Q: The target is a bacterial polymerase beta nucleotidyltransferase domain-containing protein: MDIGLSLKQLNRIIEALEQFENIKKAIVFGSRAKGNHKNGSDIDIAVIAEELDFRKICQIGSRLDDLDLPYKVDIVDYNAISNKELKEHIDRVGISLFTRIDTKI

The starting binder is a nanobody, numbered sequentially along its chain: QVQLQESGGGLVQAGGSLRLSCAASGQTDLIQNMGWFRQAPGKEREFVALISWATGKTYYADSVQGRFTISRDNAETTVYLQMNSLKPEDTAVYYCAAVGILRSYNSDSDFYWGQGTQVTVSS

Co-folded model of the target and the binder:
Amino acid sequence: MDIGLSLKQLNRIIEALEQFENIKKAIVFGSRAKGNHKNGSDIDIAVIAEELDFRKICQIGSRLDDLDLPYKVDIVDYNAISNKELKEHIDRVGISLFTRIDTKI
Amino acid sequence: QVQLQESGGGLVQAGGSLRLSCAASGQTDLIQNMGWFRQAPGKEREFVALISWATGKTYYADSVQGRFTISRDNAETTVYLQMNSLKPEDTAVYYCAAVGILRSYNSDSDFYWGQGTQVTVSS
């Protein structure tokens, strides 16, 4: 699938997300997930994490803003989405960007 | 699509060593991480070791920490599992696994799997 990011840009995002131990999954949605994005479109990312609060969402957003990307990255807490239709849309068309393997056994 | 092929399994005496290999082919630039799981007869598949493709960070199950080492080849999409100080409890089918990026979120599995290679550790 093509979400309009180079492999280098993708790896920088993945490296940043890997540093937040509580993030279990990151999912691209919106126009980039549907493949109809325009040049310069925002990147919408839903994050699945344990013990996530508003402060941590802002920290993730700030870290991604510090990357040298020509796009804005918008972070939402997947489990805090109250709009059922949006959540179902993400589930249907979302593109998995990052998955943390459960290594605790 | 990513295909994984394991090799290097066999029979070894307790205290011995084996080295497993897993070669990936296909869309290998879309791999987030690769690693190893194992399954003993009558037991569930369990995590063994993992290496992040982007960062090189390694992860191990407690039961193998200090005895097993996962590594990767910089030139090829291949991972290795060096298994030292083997115990009878390490006897299992070892499966190579890879997690891909840019997969549909609603796909059936996060993993690509190899066919498995048998490791048998005798007393």
């Amino acid at each position: 699938m093509d979400i309009g990011l180079s492999l280098k840009q993708l790896n920088r995002i993945i490296e940043a997300l890997e540093q937040f131990e509580n993030i279990k999954k990151a999912i691209v949605f919106g126009s980039r997930a549907k493949g109809n994005h325009k040049n310069g479109s925002d990147i919408d990312i839903a994050v699945i994490a344990e013990e996530l609060d508003f402060r941590k969402i802002c920290q993730i957003g700030s870290r991604l803003d510090d990357l040298d990307l020509p796009y804005k990255v918008d972070i939402v807490d997947y489990n805090a989405i109250s709009n059922k239709e949006l959540k179902e849309h993400i589930d249907r068309v979302g593109i998995s960007l990052f998955t943390r393997i459960d290594t605790k056994i | 699509q990513v295909q994984l092929q394991e090799s290097g399994g066999g029979l070894v005496q307790a205290g011995g060593s084996l080295r497993l290999s897993c070669a990936a082919s296909g869309q290998t630039d879309l791999i987030q991480n690769m690693g190893w799981f194992r399954q003993a007869p009558g037991k569930e598949r369990e995590f063994v070791a993992l290496i992040s493709w982007a960062t090189g960070k390694t992860y191990y199950a407690d039961s193998v920490q200090g005895r097993f080492t996962i590594s990767r080849d910089n030139a090829e999409t291949t991972v290795y599992l060096q298994m030292n100080s083997l115990k009878p409890e390490d006897t299992a089918v070892y499966y190579c696994a890879a997690v891909g990026i840019l997969r549909s979120y609603n796909s059936d599995s996060d993993f690509y799997w190899g066919q498995g290679t048998q490791v048998t550790v005798s007393s």

Where do they meet?

A: All structures and binding effects here are predicted; none come from measurements. The binder's CDR3 pairs backbone to backbone with target G94 and S96 and packs against nearby hydrophobic residues. CDR1 touches target L7 and F98, CDR2 faces target E15 and E18, and several binder side chains surround target I101.

Q: Does a trial of A54R and I101F improve the binder's grip?

A: No, predicted binding declines sharply, with no reliable pose. Binder A54 grazed target N11 and E15, while binder I101 packed against target L10 and I14. Either larger side chain may crowd that helix.

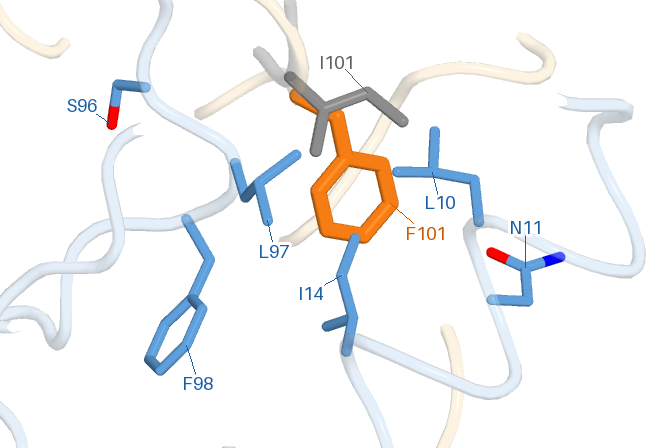
I101F near target L10 and I14, with the old side chain gray, the new one orange and target residues blue. The close-ups each come from a single predicted structure, whose polar contacts are dashed; only those that persist from model to model count as bonds in the text.

Q: Give me a call on D29L with Y105V: keep, cut or indifferent?

A: Keep; predicted binding improves, making this the current lead. Position 29 still touches target L7. The smaller valine loses tyrosine's contacts with target K25 and I48, but keeps I27, D91 and the G94 backbone bond, and adds S96. Binder N106 gains a hydrogen bond to target R92's backbone.

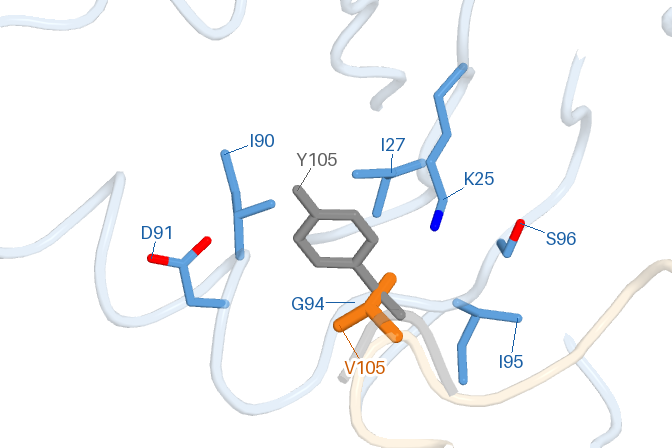
Y105V among target I27, D91, G94 and S96.

Q: Do V99I and L102F give better affinity than the current lead?

A: No, far poorer predicted affinity, and no dependable pose. Binder V99 touched target I101, and L102 nestled among target I3, L10 and I95, where a rigid ring may not fit.

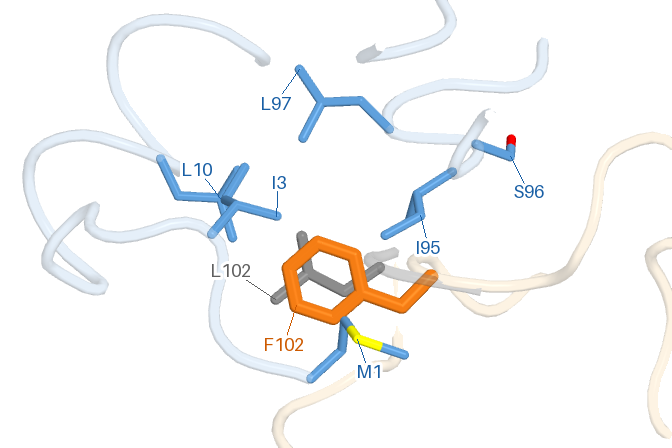
L102F beside target I3, L10 and I95.

Q: Is binding improved by S52Y, W53Y and R103T?

A: No, modelled binding declines. Binder Y52 trades serine's hydrogen bond to target E18 for packing on E18 and F98 and a bond to R100. Position 53 still lacks a steady partner, and 103 keeps its backbone bond to target S96. Binder L29 loses target L7, but no single cause stands out.

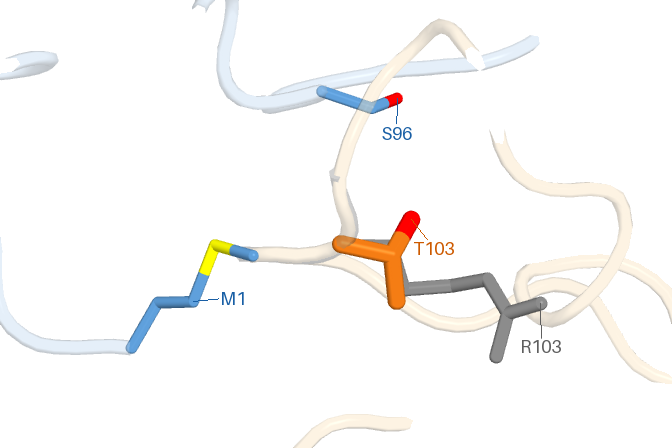
R103T near target M1 and S96.

Q: Keep or cut Q32V, T55Y, L102M and R103Y?

A: Cut; predicted binding worsens greatly, with no trustworthy pose. Valine cannot reproduce Q32's side-chain hydrogen bond to target T99's backbone. The other substitutions alter the contact with target E15 and both residues paired with target S96, so blame is unclear.

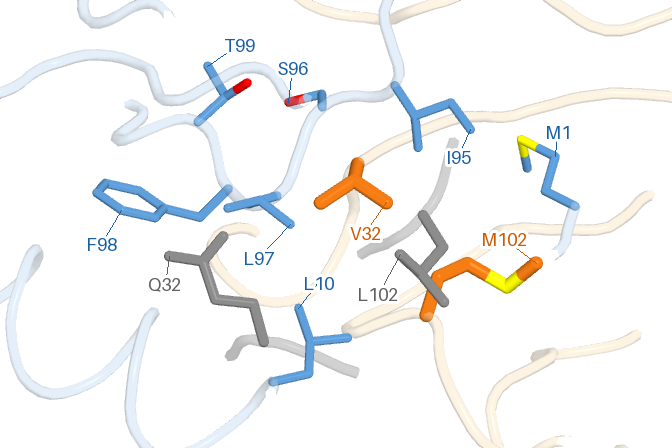
L102M and Q32V near target L10, I95, F98 and T99.

Q: Do S52T, I101S, R103K and F111R raise affinity?

A: No, expected affinity is much poorer and the pose uncertain. S52T and R103K are conservative, but the other two put polar groups where hydrophobic side chains covered target L10, I14 and I101, a plausible cost.

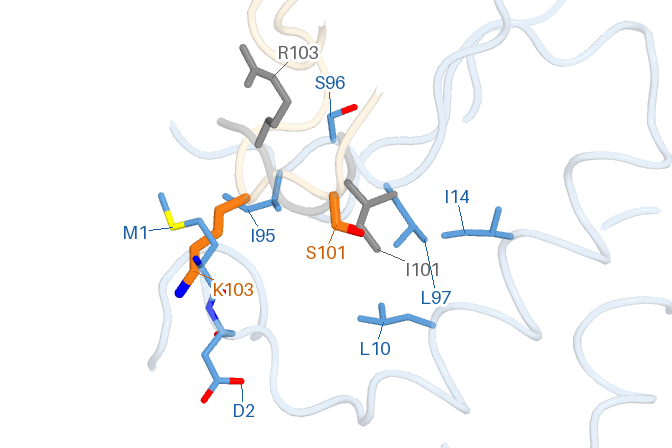
I101S and R103K near target L10, I14 and S96, with the variant laid onto the earlier pose.

Q: Does the version with L29D, T55S and S104P bind better?

A: Yes, predicted binding improves, and it becomes the current lead. The restored aspartate still touches target L7. Binder S55 hydrogen-bonds to target E18, where threonine packed on E15. Proline turns a glancing contact with target M1 into packing and may stiffen CDR3, though binder I101 loses target L10.

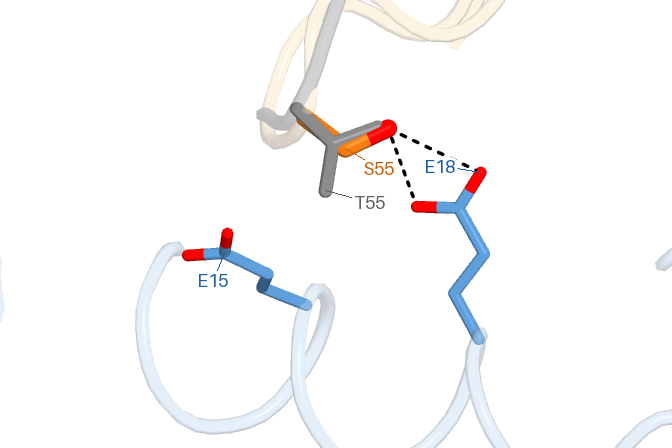
T55S beside target E15 and E18.

Q: What is the call on L50Y, A54H and Y59I?

A: Cut; computed binding worsens. Binder Y50 still packs on target I101, and H54 swaps target E15 for a hydrogen bond to N11. However, I59 lacks the hydroxyl that bonded to target E18, and binder K57 now approaches the like-charged target R100.

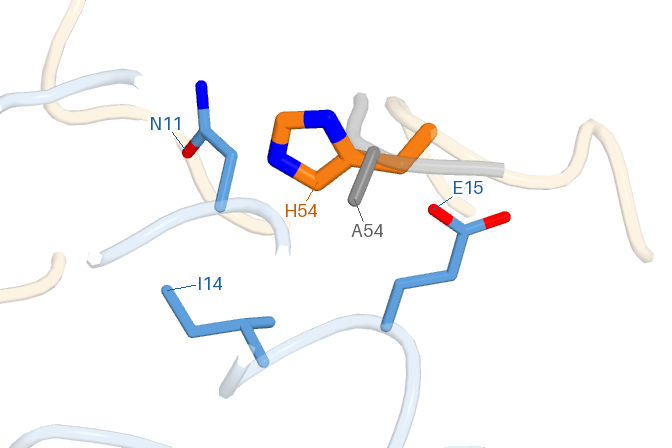
A54H near target N11, I14 and E15.

Q: Is affinity higher with D29F and S52R?

A: No, predicted affinity is far lower. Binder F29 only brushes target L7. Arginine might seem suited to target E18, but it merely packs there and brings positive charge near target R100. Binder positions 52, 55 and 59 all lose their E18 hydrogen bonds.

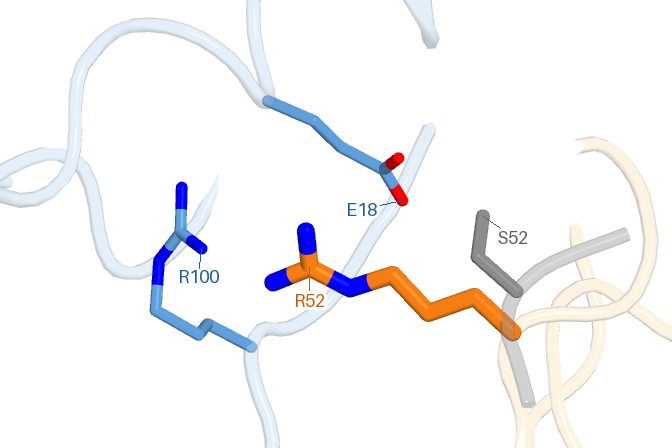
S52R near target E18 and R100.

Q: Do N33S and V99T improve on the current lead?

A: No, modelled binding declines. Binder position 33 still only skims target I101, and 99 still packs on it. The contacts explain little, although threonine's hydroxyl may suit that hydrophobic partner poorly.

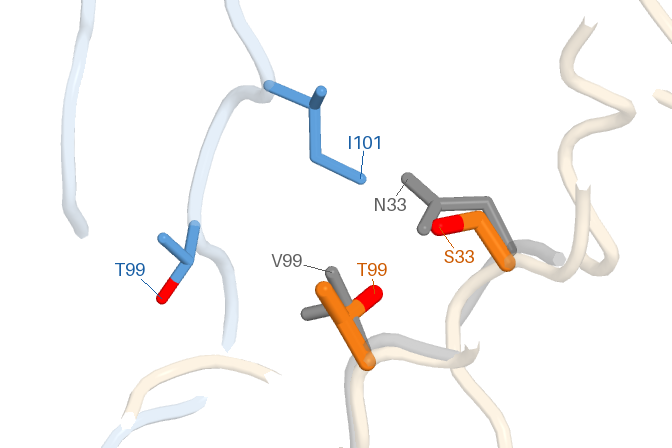
V99T and N33S near target T99 and I101.

Q: Keep, cut or indifferent on N33D, K57P, L102H and D110Y?

A: Cut; predicted binding worsens sharply, and no convincing pose emerges. Binder N33 and K57 made only light contacts. Histidine makes position 102 more polar beside target I3, L10 and I95, and tyrosine cannot replace D110's salt bridge to target K25.

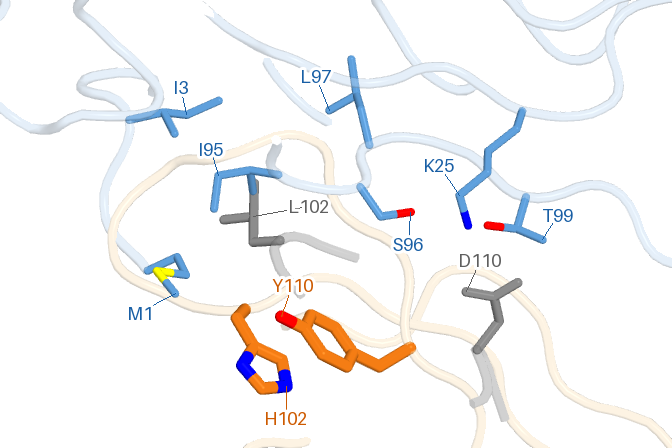
L102H and D110Y near target I3, I95 and K25, with the variant laid onto the earlier pose.

Q: Do K57R and G100L give better affinity?

A: Yes, better predicted affinity, so this is now the current lead. Direct contacts don't explain it: binder R57 grazes target E18 and E21, and L100 has no steady partner. The effect may be indirect, since binder N33 now packs on target I101, and A54 on target I14.

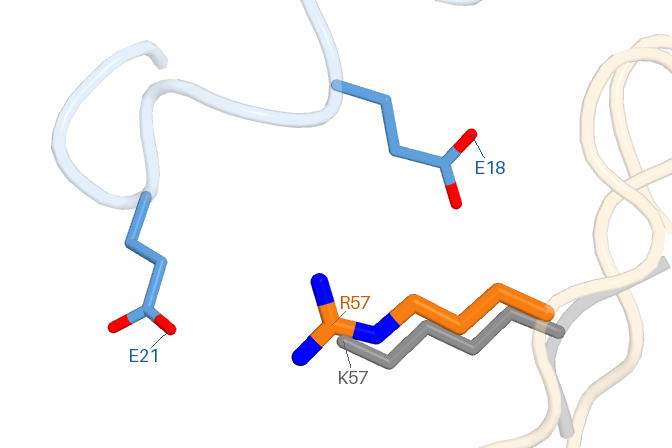
K57R near target E18 and E21.

Q: Has binding improved with Q32N, R103T and F111L?

A: No, computed binding falls steeply. The shorter N32 loses the bond to target T99 and hardly reaches F98, while L111 makes only faint contact with target I101. Binder T103 keeps its backbone bond, but N33 loses target I101, and Y59 its bond to target E18.

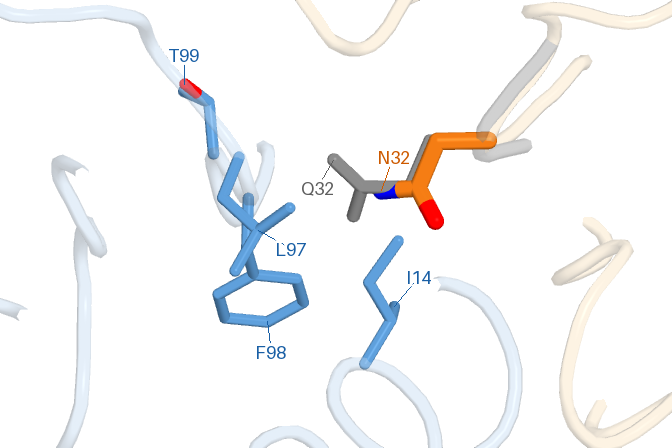
Q32N near target I14, F98 and T99.

Q: Your call on S52P, S55Y and I101V?

A: Cut; expected binding is much worse. Both serines' hydrogen bonds to target E18 disappear: proline has no steady contact, and tyrosine lies against target N11, I14 and E15. Binder V101 touches target L10 and I14, but CDR1 loses its packing on target L7 and F98.

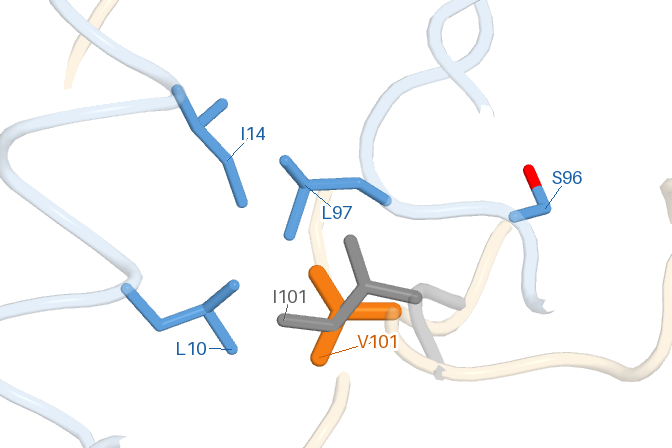
I101V beside target L10 and I14.

Q: Does affinity rise with V99I and R103T?

A: No, predicted affinity is about equal, so the current lead stays. Binder I99 still packs on target I101, though N33 stops doing so, and the bond from 103 to target S96 needs only backbone. This suggests their companion substitutions caused the earlier declines, although the backgrounds differed.

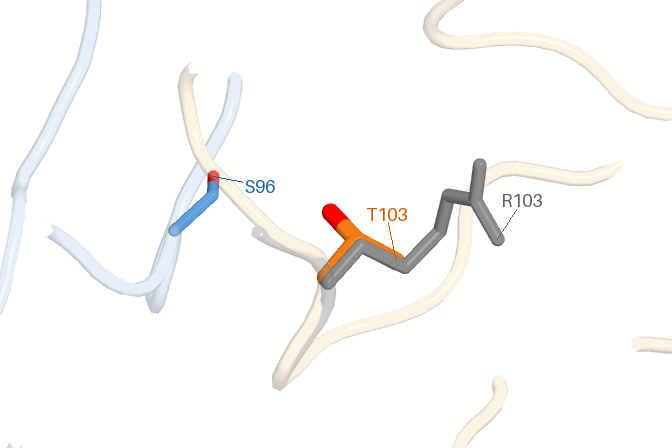
R103T beside target S96.

Q: Is binding better with N33V, L50I, S52Y and R57K?

A: Yes, modelled binding improves, giving a new current lead. Binder V33 offers target I101 a hydrophobic partner, and I50 reaches both target I101 and T103. Binder Y52 packs on target E18 and bonds to target I101's backbone, while K57 bonds to target Q19. Binder A54, Y59 and V99 each lose a contact. S52Y also featured in a poorer trial, so its value may depend on its neighbors.

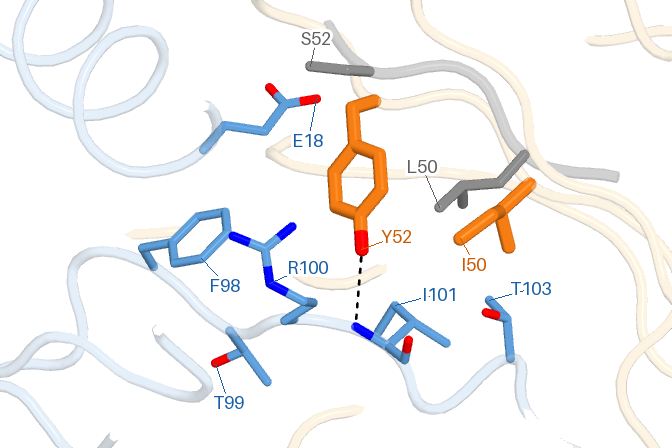
S52Y and L50I near target E18, I101 and T103.

Q: Keep or cut I101L with N106R?

A: Cut; predicted binding worsens. Binder I101 packed on target L10, I14 and L97, whereas leucine reaches only I14, suggesting that shape matters. Binder R106 gains a bond to target R92's backbone, but V105 loses target D91.

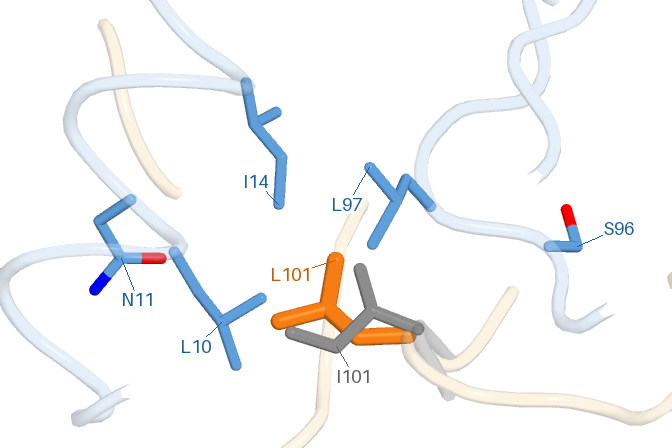
I101L near target L10, I14 and L97.

Q: Do A54M, I101N and D110K give better affinity?

A: No, far poorer predicted affinity, in a different pose. Binder M54 meets target L10 instead of E15, and polar N101 gives up the hydrophobic cluster, just grazing target S96. The charge reversal at 110 removes the salt bridge to target K25.

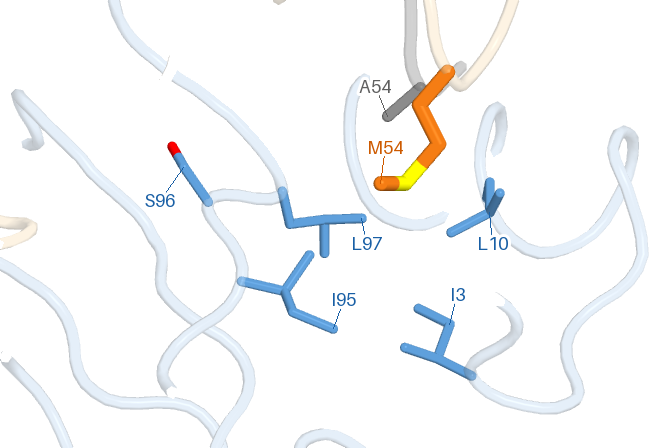
A54M near target L10, I95 and L97, with the old binder laid onto the new pose.

Q: Which design is best overall?

A: The one carrying N33V, L50I, S52Y, T55S, G100L, S104P and Y105V relative to the start: QVQLQESGGGLVQAGGSLRLSCAASGQTDLIQVMGWFRQAPGKEREFVAIIYWASGKTYYADSVQGRFTISRDNAETTVYLQMNSLKPEDTAVYYCAAVLILRPVNSDSDFYWGQGTQVTVSS

Its predicted binding is far better than the starting nanobody's, and its interface is modelled with confidence.

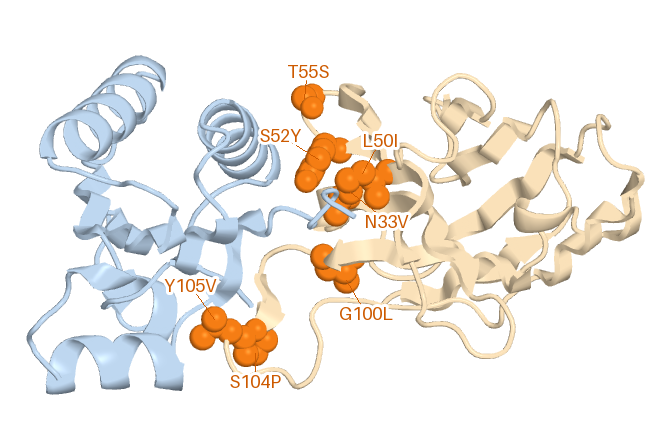
The final complex, with the target pale blue, the binder pale orange and side chains that differ from the start as orange spheres.

Q: What does this target want from a binder?

A: The predictions favor a CDR3 that pairs its backbone with target G94 and S96, with isoleucine at binder 101 against target L10, I14 and L97, and leucine at 102 against target I3, L10 and I95. Every trial altering either residue fares worse, though always alongside other substitutions. Binder 103 accepts arginine or threonine, while compact P104 and V105 fit against target M1 and I27.

They also favor hydrophobic side chains at binder 33, 50 and 111 around target I101. The favored polar contacts are binder Q32 to target T99's backbone, S55 to target E18, K57 to target Q19, and D110 to target K25. Tyrosine at binder 52 can span target E18 and I101.

The predictions argue against polar or aromatic replacements at binder 101 and 102, bulky residues at 54 and 55, positive charge near target R100, and losing the acid at binder 110.